# Designing a Nanobody Against an Alphaproteobacterial Amidase, Mutation by Mutation

## The target and the starting design

The target is an N-acetylmuramoyl-L-alanine amidase from Alphaproteobacteria, possibly one domain of it. Enzymes of this family cut the bond between sugar and peptide in the bacterial cell wall.

Target sequence: MIERETTDTIVIHCADTPDDRDVDMATIKKWHVEERGWSDIGYHFVIRRNGLVEAGRDIKLSGAHARQVNGTSVGVCMVGKENFDPRQFESLRDTVQMLLKLYPDSKVIGHCDVEPKKPNCPGFDVSKWFNEAIPSIDRP

The binder is a nanobody of 116 residues, numbered sequentially along the chain rather than by an antibody scheme.

Starting binder sequence: EVQLVESGGGQVETGGSLRLSCQASGSTFGIIQTAWFRQRPGKEREFVATISRRGSYTTYGSSVKGRFTISRDNAKSTVYLQMNSLKPEDTAVYYCYALVGFRESWGQGTQVTVSS

The two are predicted to dock like this:
């Protein structure tokens, strides 16, 4: 796996799993490694249905979550499909806020914003969410 | 680096209470989330409770909801687990967990034993 030289994007995904299914980082890693033959989980962070944030792929490494930007982005996966829990959104806010301290000028976008073949990922309007959750005055 | 040290474990009879503490030391900047996990004899490590960085939300595993309470004291860099109405099934090694600087940190664990 290759280290990123630069990071300019934070990409929000969903796991595309039923909203009532408890899925954790270890399960997604198993799918990516054992079923897809990847070297590691493709996402850098996983936010479970109960709001727990789990680390995935080492944050310094290129991901396997969005082909066009894997080499310049951090991938954050919201477990579920379209009806996320408020605890998940609070954890997402905290995760993105800390990522922006590491990568201050990064864009925060949804998977659908960079990969047209994924029109329903992550299942909410990331730009609208981001501007409401972390308005420009609260950004580093 | 962040070091997590659990304390407050021990033996207690069924129906009793214990309060676990997890003290964070070192570079605690960037703690995103803290949580408690446990590993019961012969079982995989399982989620017990978590508290958000701002304290806005707490979440509990179904087997402990209503009996356990997670809380935090940011001035002391400490997270607590108040365990009430303890059952023999709560016997486990309890681990403190933190996500810090986007790295996971685990304590070494504290044993809780609940006797019949």
């Amino acid at each position: 796996m290759i280290e990123r030289e630069t990071t300019d994007t934070i990409v929000i995904h969903c796991a595309d799993t039923p909203d009532d299914r408890d899925v954790d980082m270890a399960t997604i890693k198993k799918w990516h490694v054992e079923e897809r033959g990847w070297s590691d989980i493709g996402y850098h962070f996983v936010i479970r249905r109960n709001g727990l944030v789990e680390a995935g792929r080492d944050i310094k490494l290129s991901g396997a979550h969005a082909r066009q930007v894997n080499g310049t982005s951090v991938g954050v996966c919201m477990v579920g499909k379209e009806n996320f829990d408020p605890r998940q959104f609070e954890s997402l806010r905290d995760t993105v806020q800390m990522l922006l301290k590491l990568y201050p000028d990064s864009k925060v976008i949804g998977h659908c914003d960079v990969e047209p073949k994924k029109p329903n990922c992550p299942g909410f309007d990331v730009s609208k969410w981001f501007n409401e959750a972390i308005p420009s005055i609260d950004r580093p | 680096e962040v070091q997590l040290v659990e304390s407050g474990g021990g033996q207690v009879e069924t129906g009793g209470s214990l309060r676990l503490s997890c003290q964070a030391s070192g570079s605690t900047f960037g703690i995103i989330q803290t949580a408690w996990f446990r590993q019961r004899p012969g079982k995989e490590r399982e989620f017990v409770a978590t508290i958000s960085r701002r304290g806005s939300y707490t979440t509990y595993g179904s087997s402990v909801k209503g009996r356990f309470t997670i809380s935090r004291d940011n001035a002391k860099s400490t997270v607590y687990l108040q365990m009430n109405s303890l059952k023999p099934e709560d016997t486990a090694v309890y681990y403190c967990y933190a996500l810090v600087g986007f790295r996971e940190s685990w304590g070494q664990g504290t044993q809780v034993t609940v006797s019949s």

All structures and binding outcomes below were computed, not measured, and whether any of these designs really binds is unknown.

The starting design sat against two kinds of surface. One was a target strand, G51 to A55, with exposed backbone and the side chains of L52 and V53. The other was helical, running from R87 to L102, with charged residues (R87, E90, R93, D94) largely giving way to greasy ones (M98, L99, L102).

In CDR1, the side chain of Q33 hydrogen-bonded to the backbone of target G51 and V53 and to S91, while I32 lay against D94 and M98. In CDR2, T59 bonded to N50 and R87, R53 formed a salt bridge with D94, and Y57 covered P86, R87 and E90. In CDR3, Y97, L99, F102 and E104 lined the strand and its greasy neighbors.

Each heading names the mutations, so a guess can be made before reading on. Each candidate was compared with the parent sequence, meaning the best design at that point.

## T59→V

Assuming the binder acquired T59→V, the complex was predicted to be much less stable, so the parent sequence stayed as it was. In CDR2, the T59 side chain had hydrogen-bonded to the backbone of target N50 and to R87. Valine is similar in size but has no hydroxyl, so the likely cost was those hydrogen bonds. The model gave no reliable placement for V59.

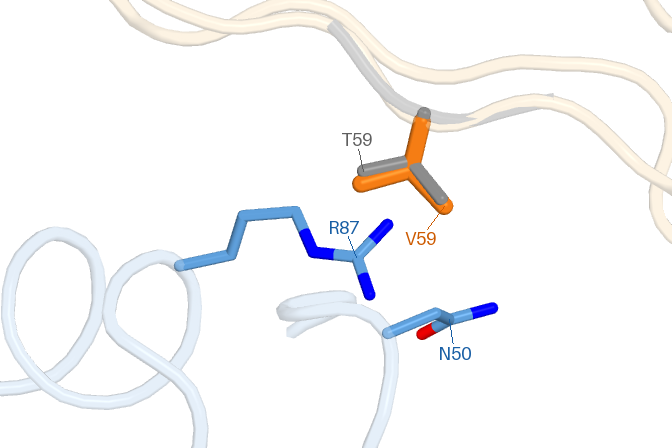
Close-up of T59→V laid onto the earlier design's pose, with the old side chain in gray, the new one in orange and target residues N50 and R87 in blue. Throughout, dashed lines are the polar contacts of just the one model drawn; the text counts only contacts that most of the models share.

## T50→Y, Y57→V and E104→S

Binding to the target was examined for the variant with T50→Y, Y57→V and E104→S, and the prediction was a large loss relative to the parent sequence, which was kept. T50 had only grazed target L52. Y57 had covered P86, R87 and E90, and E104 had bonded to the backbone of A55. Valine offers less surface than tyrosine, which may have hurt, but three mutations came together and none can be blamed alone. The new side chains had no dependable positions.

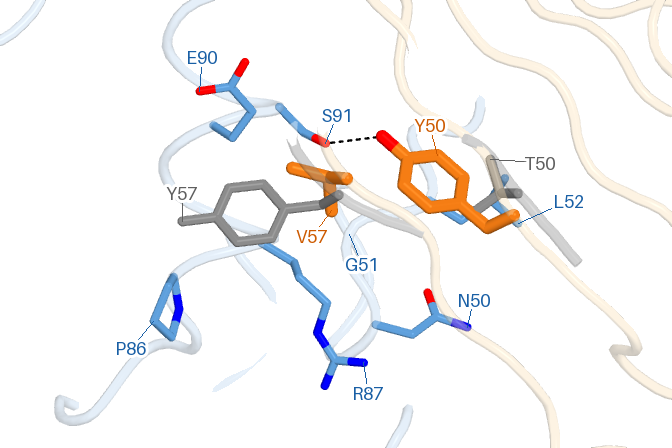
Close-up of Y57→V and T50→Y, with target residues N50, G51, L52, P86, R87, E90 and S91.

## E104→P

If I had to sum up E104→P in a word, it would be "worse", as a prediction; the parent sequence was unchanged. E104, in CDR3, had rested on target A55 and hydrogen-bonded to its backbone. Proline's side chain cannot make such a bond, a plausible reason for the loss in this version of the binder. Where P104 would settle was unclear in the model.

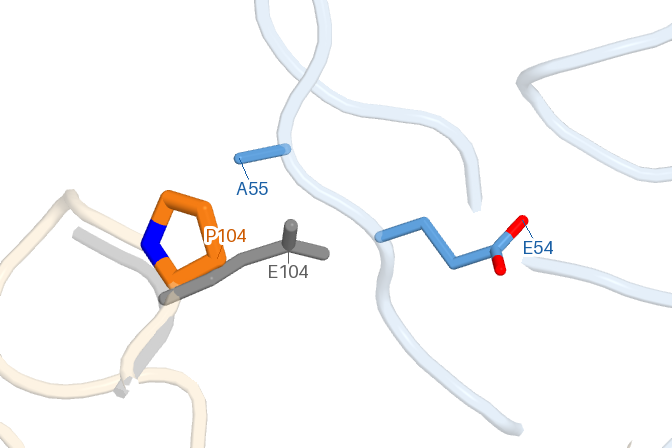
Close-up of E104→P, with target residues E54 and A55.

## Q33→I and F102→M

For the variant with Q33→I and F102→M, binding was expected to be far weaker than the parent sequence's, and neither mutation was carried forward. The Q33 side chain had bonded to the backbone of G51 and V53 and to S91. F102, in CDR3, had sat among target F45, I59 and L102. Isoleucine cannot replace glutamine's hydrogen bonds, which probably contributed, though the effect of F102→M cannot be separated. Neither new residue was placed with confidence.

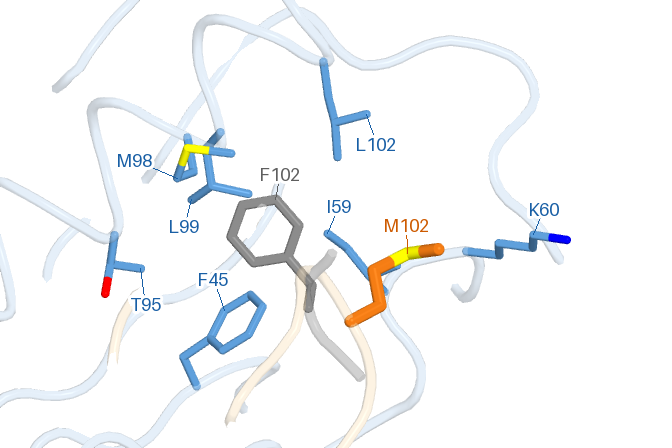
Close-up of F102→M laid onto the earlier design's pose, with target residues F45, I59, K60, T95, M98, L99 and L102.

## S52→N and R53→F

Assuming the binder acquired S52→N and R53→F, the complex was predicted to be less stable, and the parent sequence stood. S52 had made only light contact with target E90. R53 had formed a salt bridge with D94 and a hydrogen bond to Q97, despite lying near the like-charged R93. Phenylalanine carries no charge to pair with D94, so losing that pairing is a reasonable suspect. The share due to S52→N is unknown, and the modelled positions of both were uncertain.

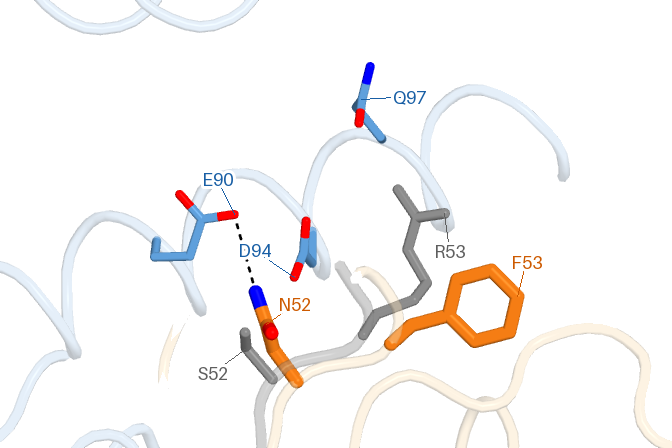
Close-up of R53→F and S52→N, with target residues E90, D94 and Q97.

## Y57→W and R103→G

Binding to the target was examined for the variant with Y57→W and R103→G, and the prediction was a gain over the parent sequence. Both mutations were carried forward. W57 lay against target G51 and R87 and hydrogen-bonded to E90, where Y57 had only packed. R103 had sat near K60, another positive charge; G103 removed that likely repulsion. Nearby, T50 now touched L52, while F102 lost its contact with I59. The gain belongs to the pair, since neither mutation was tested alone.

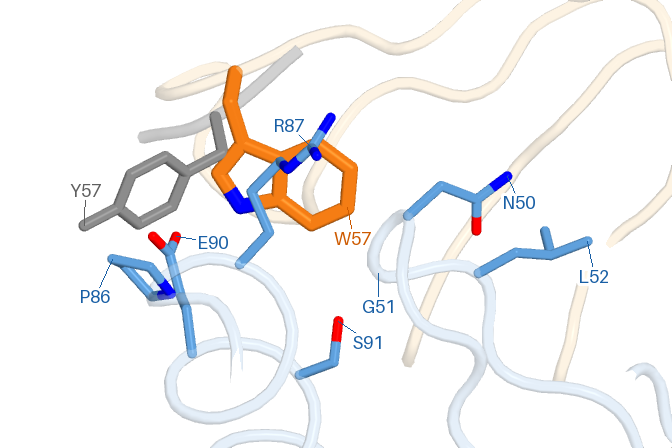
Close-up of Y57→W, with target residues N50, G51, L52, P86, R87, E90 and S91.

## Q33→W and T59→N

If I had to sum up Q33→W with T59→N in a word, it would be "worse", and by a wide predicted margin; the parent sequence remained. Q33 had bonded to the backbone of G51 and V53 and to S91, and T59 to N50 and R87. Tryptophan is much bulkier than glutamine and may not have fitted the same space. Asparagine is still polar, so polarity alone evidently did not rescue the pair. The model left both new side chains unsettled.

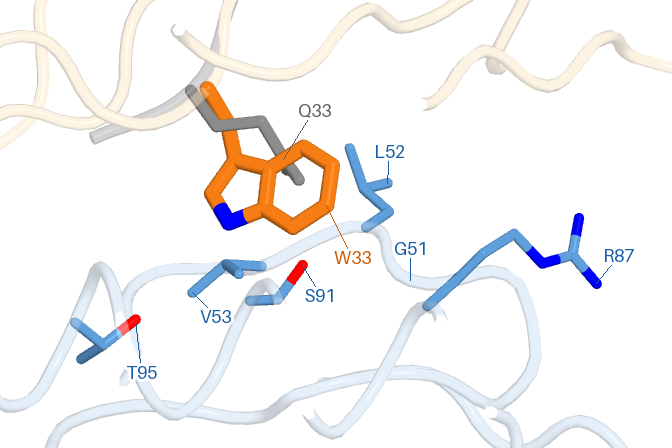
Close-up of Q33→W laid onto the earlier design's pose, with target residues G51, L52, V53, R87, S91 and T95.

## T59→G and L99→Y

For the variant with T59→G and L99→Y, binding was expected to be far weaker than the parent sequence's, which was retained. Glycine has no side chain with which to keep T59's bonds to N50 and R87. L99, in CDR3, had been in contact with target F45, V53 and A55, and tyrosine is larger. Either change could have done harm, and this candidate cannot tell them apart. No trustworthy contacts were modelled for G59 or Y99.

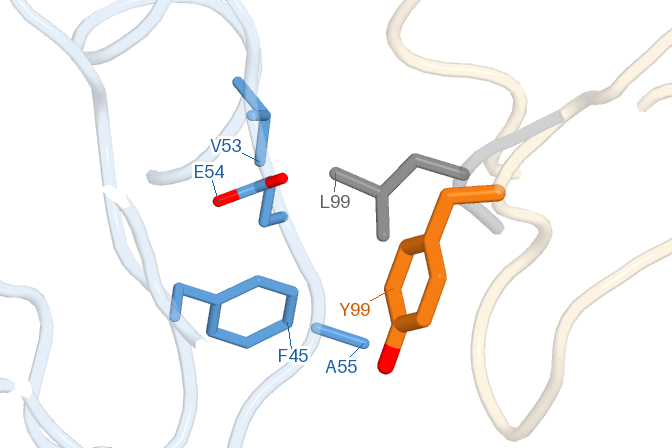
Close-up of L99→Y, with target residues F45, V53, E54 and A55.

## S52→Y

Assuming the binder acquired S52→Y, the complex was predicted to be much less stable, and the parent sequence was kept. S52, in CDR2, had just grazed target E90, whereas Y52 packed against both E90 and D94. The contacts therefore do not explain the loss: this residue touched more of the target and still fared worse. It is a useful warning that added contact is not the same as added affinity, even in prediction.

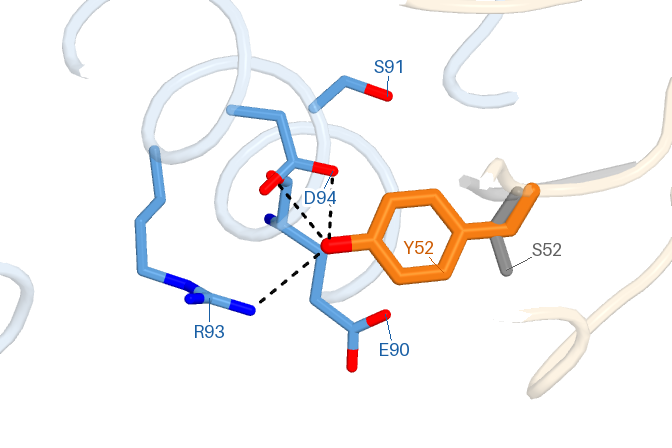
Close-up of S52→Y, with target residues E90, S91, R93 and D94.

## L99→A

Binding to the target was examined for the L99→A variant, and the prediction was a large gain over the parent sequence; the mutation was carried forward. L99 had touched F45, V53 and A55, while A99 kept only V53. Around it, Y97 gained a hydrogen bond to the backbone of A55, and F102 regained contact with I59. The smaller side chain probably let its CDR3 neighbors sit better. This mutation stood alone, so the gain is its own.

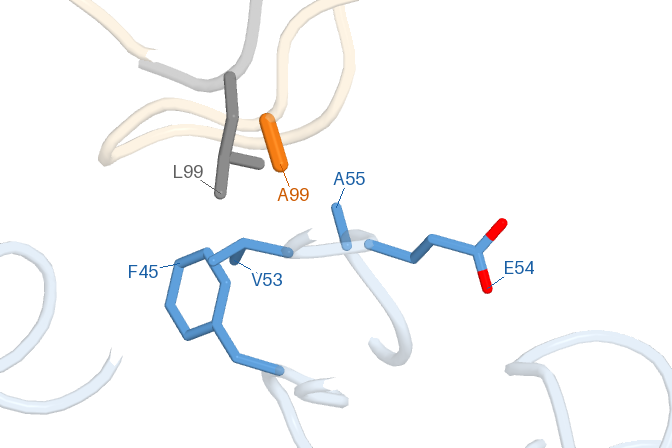
Close-up of L99→A, with target residues F45, V53, E54 and A55.

## A99→L and G101→D

If I had to sum up A99→L with G101→D in a word, it would be "worse", again by a wide predicted margin, so the parent sequence held. L99 recovered its contacts with F45, V53 and A55. D101 lay against L102, where G101 had lightly touched F45, I59, M98 and L102. A charged aspartate suits such a greasy neighborhood poorly, and the larger leucine may also have crowded the loop. The two effects were not separated.

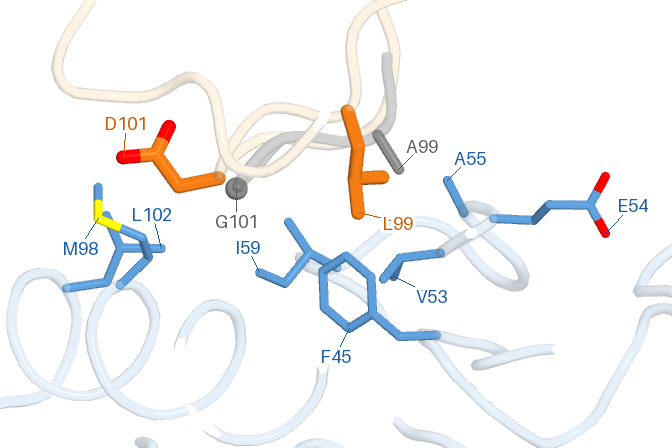
Close-up of A99→L and G101→D, with target residues F45, V53, E54, A55, I59, M98 and L102.

## F29→Y and T59→V

For the variant with F29→Y and T59→V, binding was expected to be far weaker than the parent sequence's, which did not change. F29, in CDR1, had brushed target M98 and K101. T59 had held N50 and R87 by hydrogen bonds that valine cannot make, the same likely cost as when T59→V was tried alone. What F29→Y added is unknown. Neither replacement had a clear modelled position.

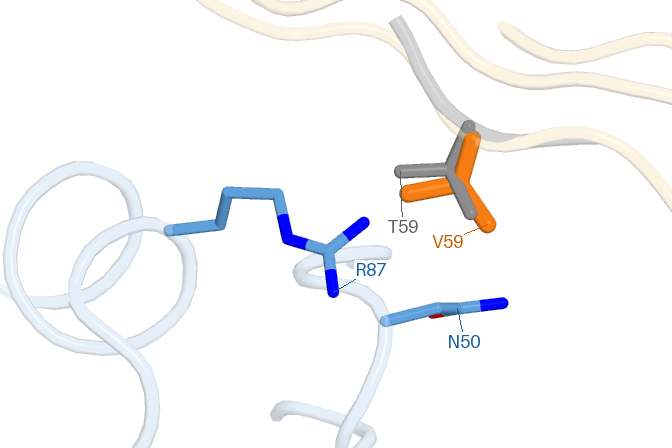
Close-up of T59→V laid onto the earlier design's pose, with target residues N50 and R87.

## F29→S, G101→V and E104→P

Assuming the binder acquired F29→S, G101→V and E104→P, the complex was predicted to be more stable, and all three were carried forward. S29 still brushed M98. V101 packed on M98 and L99, a greasy side chain on a greasy patch, which probably helped. P104 kept E104's contact with A55, while F102 lost I59. E104→P had been unfavorable alone in the starting design; here the surroundings differed, and the trio's gain cannot be divided.

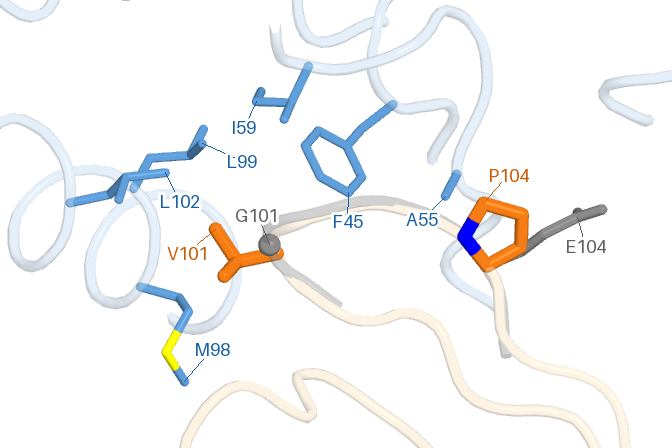
Close-up of G101→V and E104→P, with target residues F45, A55, I59, M98, L99 and L102.

## I32→V and R53→I

Binding to the target was examined for the variant with I32→V and R53→I, and the prediction was a loss relative to the parent sequence, which stayed in place. I32 had filled a space among F45, V53, D94, T95 and M98; the shorter V32 no longer reached F45. I53 still touched D94 but without arginine's positive charge. Either loss is a plausible cause. V101 also lost its contact with L99.

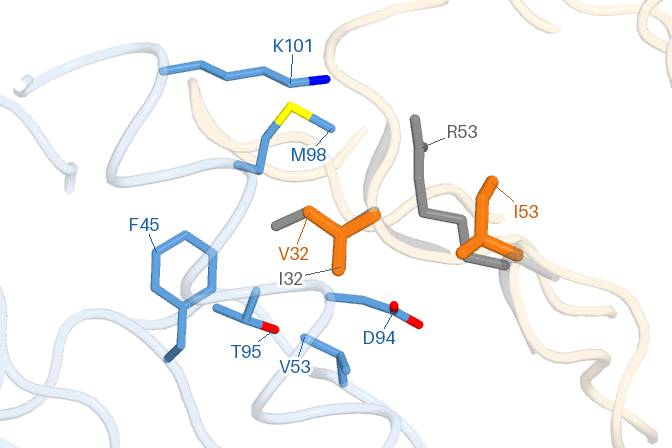
Close-up of I32→V and R53→I, with target residues F45, V53, D94, T95, M98 and K101.

## S56→H

If I had to sum up S56→H in a word, it would be "neutral", as a prediction; the parent sequence was left alone. S56, in CDR2, had hydrogen-bonded to target E90. H56 kept that bond and added packing against the same residue. Keeping the polar link probably mattered more than the extra surface, which brought no visible benefit.

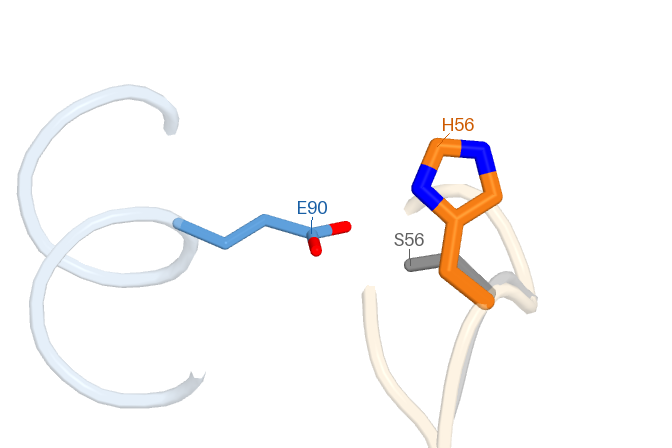
Close-up of S56→H, with target residue E90.

## S56→G and Y97→W

For the variant with S56→G and Y97→W, binding was expected to be far weaker than the parent sequence's, and neither mutation was kept. G56 lost the bond to E90. Y97 had hydrogen-bonded to the backbone of V53 and A55; W97 instead packed on L52 and V53. Lost hydrogen bonds probably outweighed the new packing, though the two mutations cannot be judged separately.

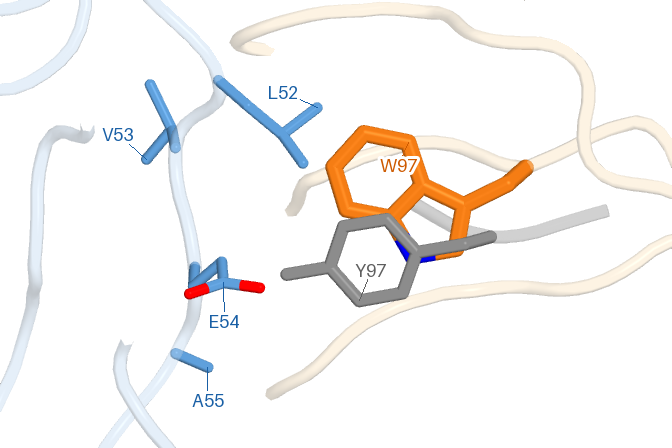
Close-up of Y97→W, with target residues L52, V53, E54 and A55.

## The best design

The overall best was the parent sequence left standing at the end, with Y57→W, R103→G, L99→A, F29→S, G101→V and E104→P. It was predicted to bind far better than the starting design.

Final binder sequence: EVQLVESGGGQVETGGSLRLSCQASGSTSGIIQTAWFRQRPGKEREFVATISRRGSWTTYGSSVKGRFTISRDNAKSTVYLQMNSLKPEDTAVYYCYAAVVFGPSWGQGTQVTVSS

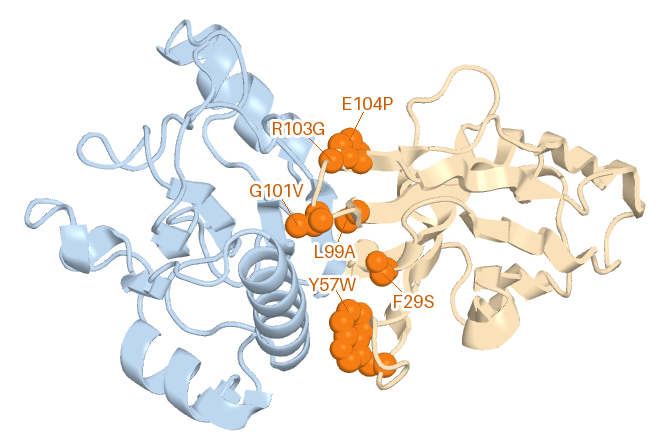
The whole final complex, with the target in pale blue, the binder in pale orange and the side chains that differ from the start as orange spheres.

## What this target wants from a binder

The predictions favor a polar grip on the target strand and its edge. Position 59 wants threonine: valine alone was costly, and every candidate that replaced T59 fell well behind. Q33 and Y97 also appear worth keeping for their bonds to strand backbone, though their replacements were always tested alongside other mutations.

Against the helix, position 57 seems to suit a large aromatic that can also reach E90, and position 56 a side chain that can hydrogen-bond to E90. Arginine at 53, facing D94, and isoleucine at 32 look preferable to the alternatives tried, with the doubt that comes from paired mutations. Position 52 should stay small, since tyrosine there was costly by itself.

In CDR3, position 99 wants a small residue such as alanine. Position 101 appears to favor a greasy side chain over an acidic one, facing M98 and L99. Proline at 104 depends on context: unfavorable in the starting design, acceptable within the later trio. Above all, avoid giving up hydrogen bonds for bulk, or filling space merely because it can be filled.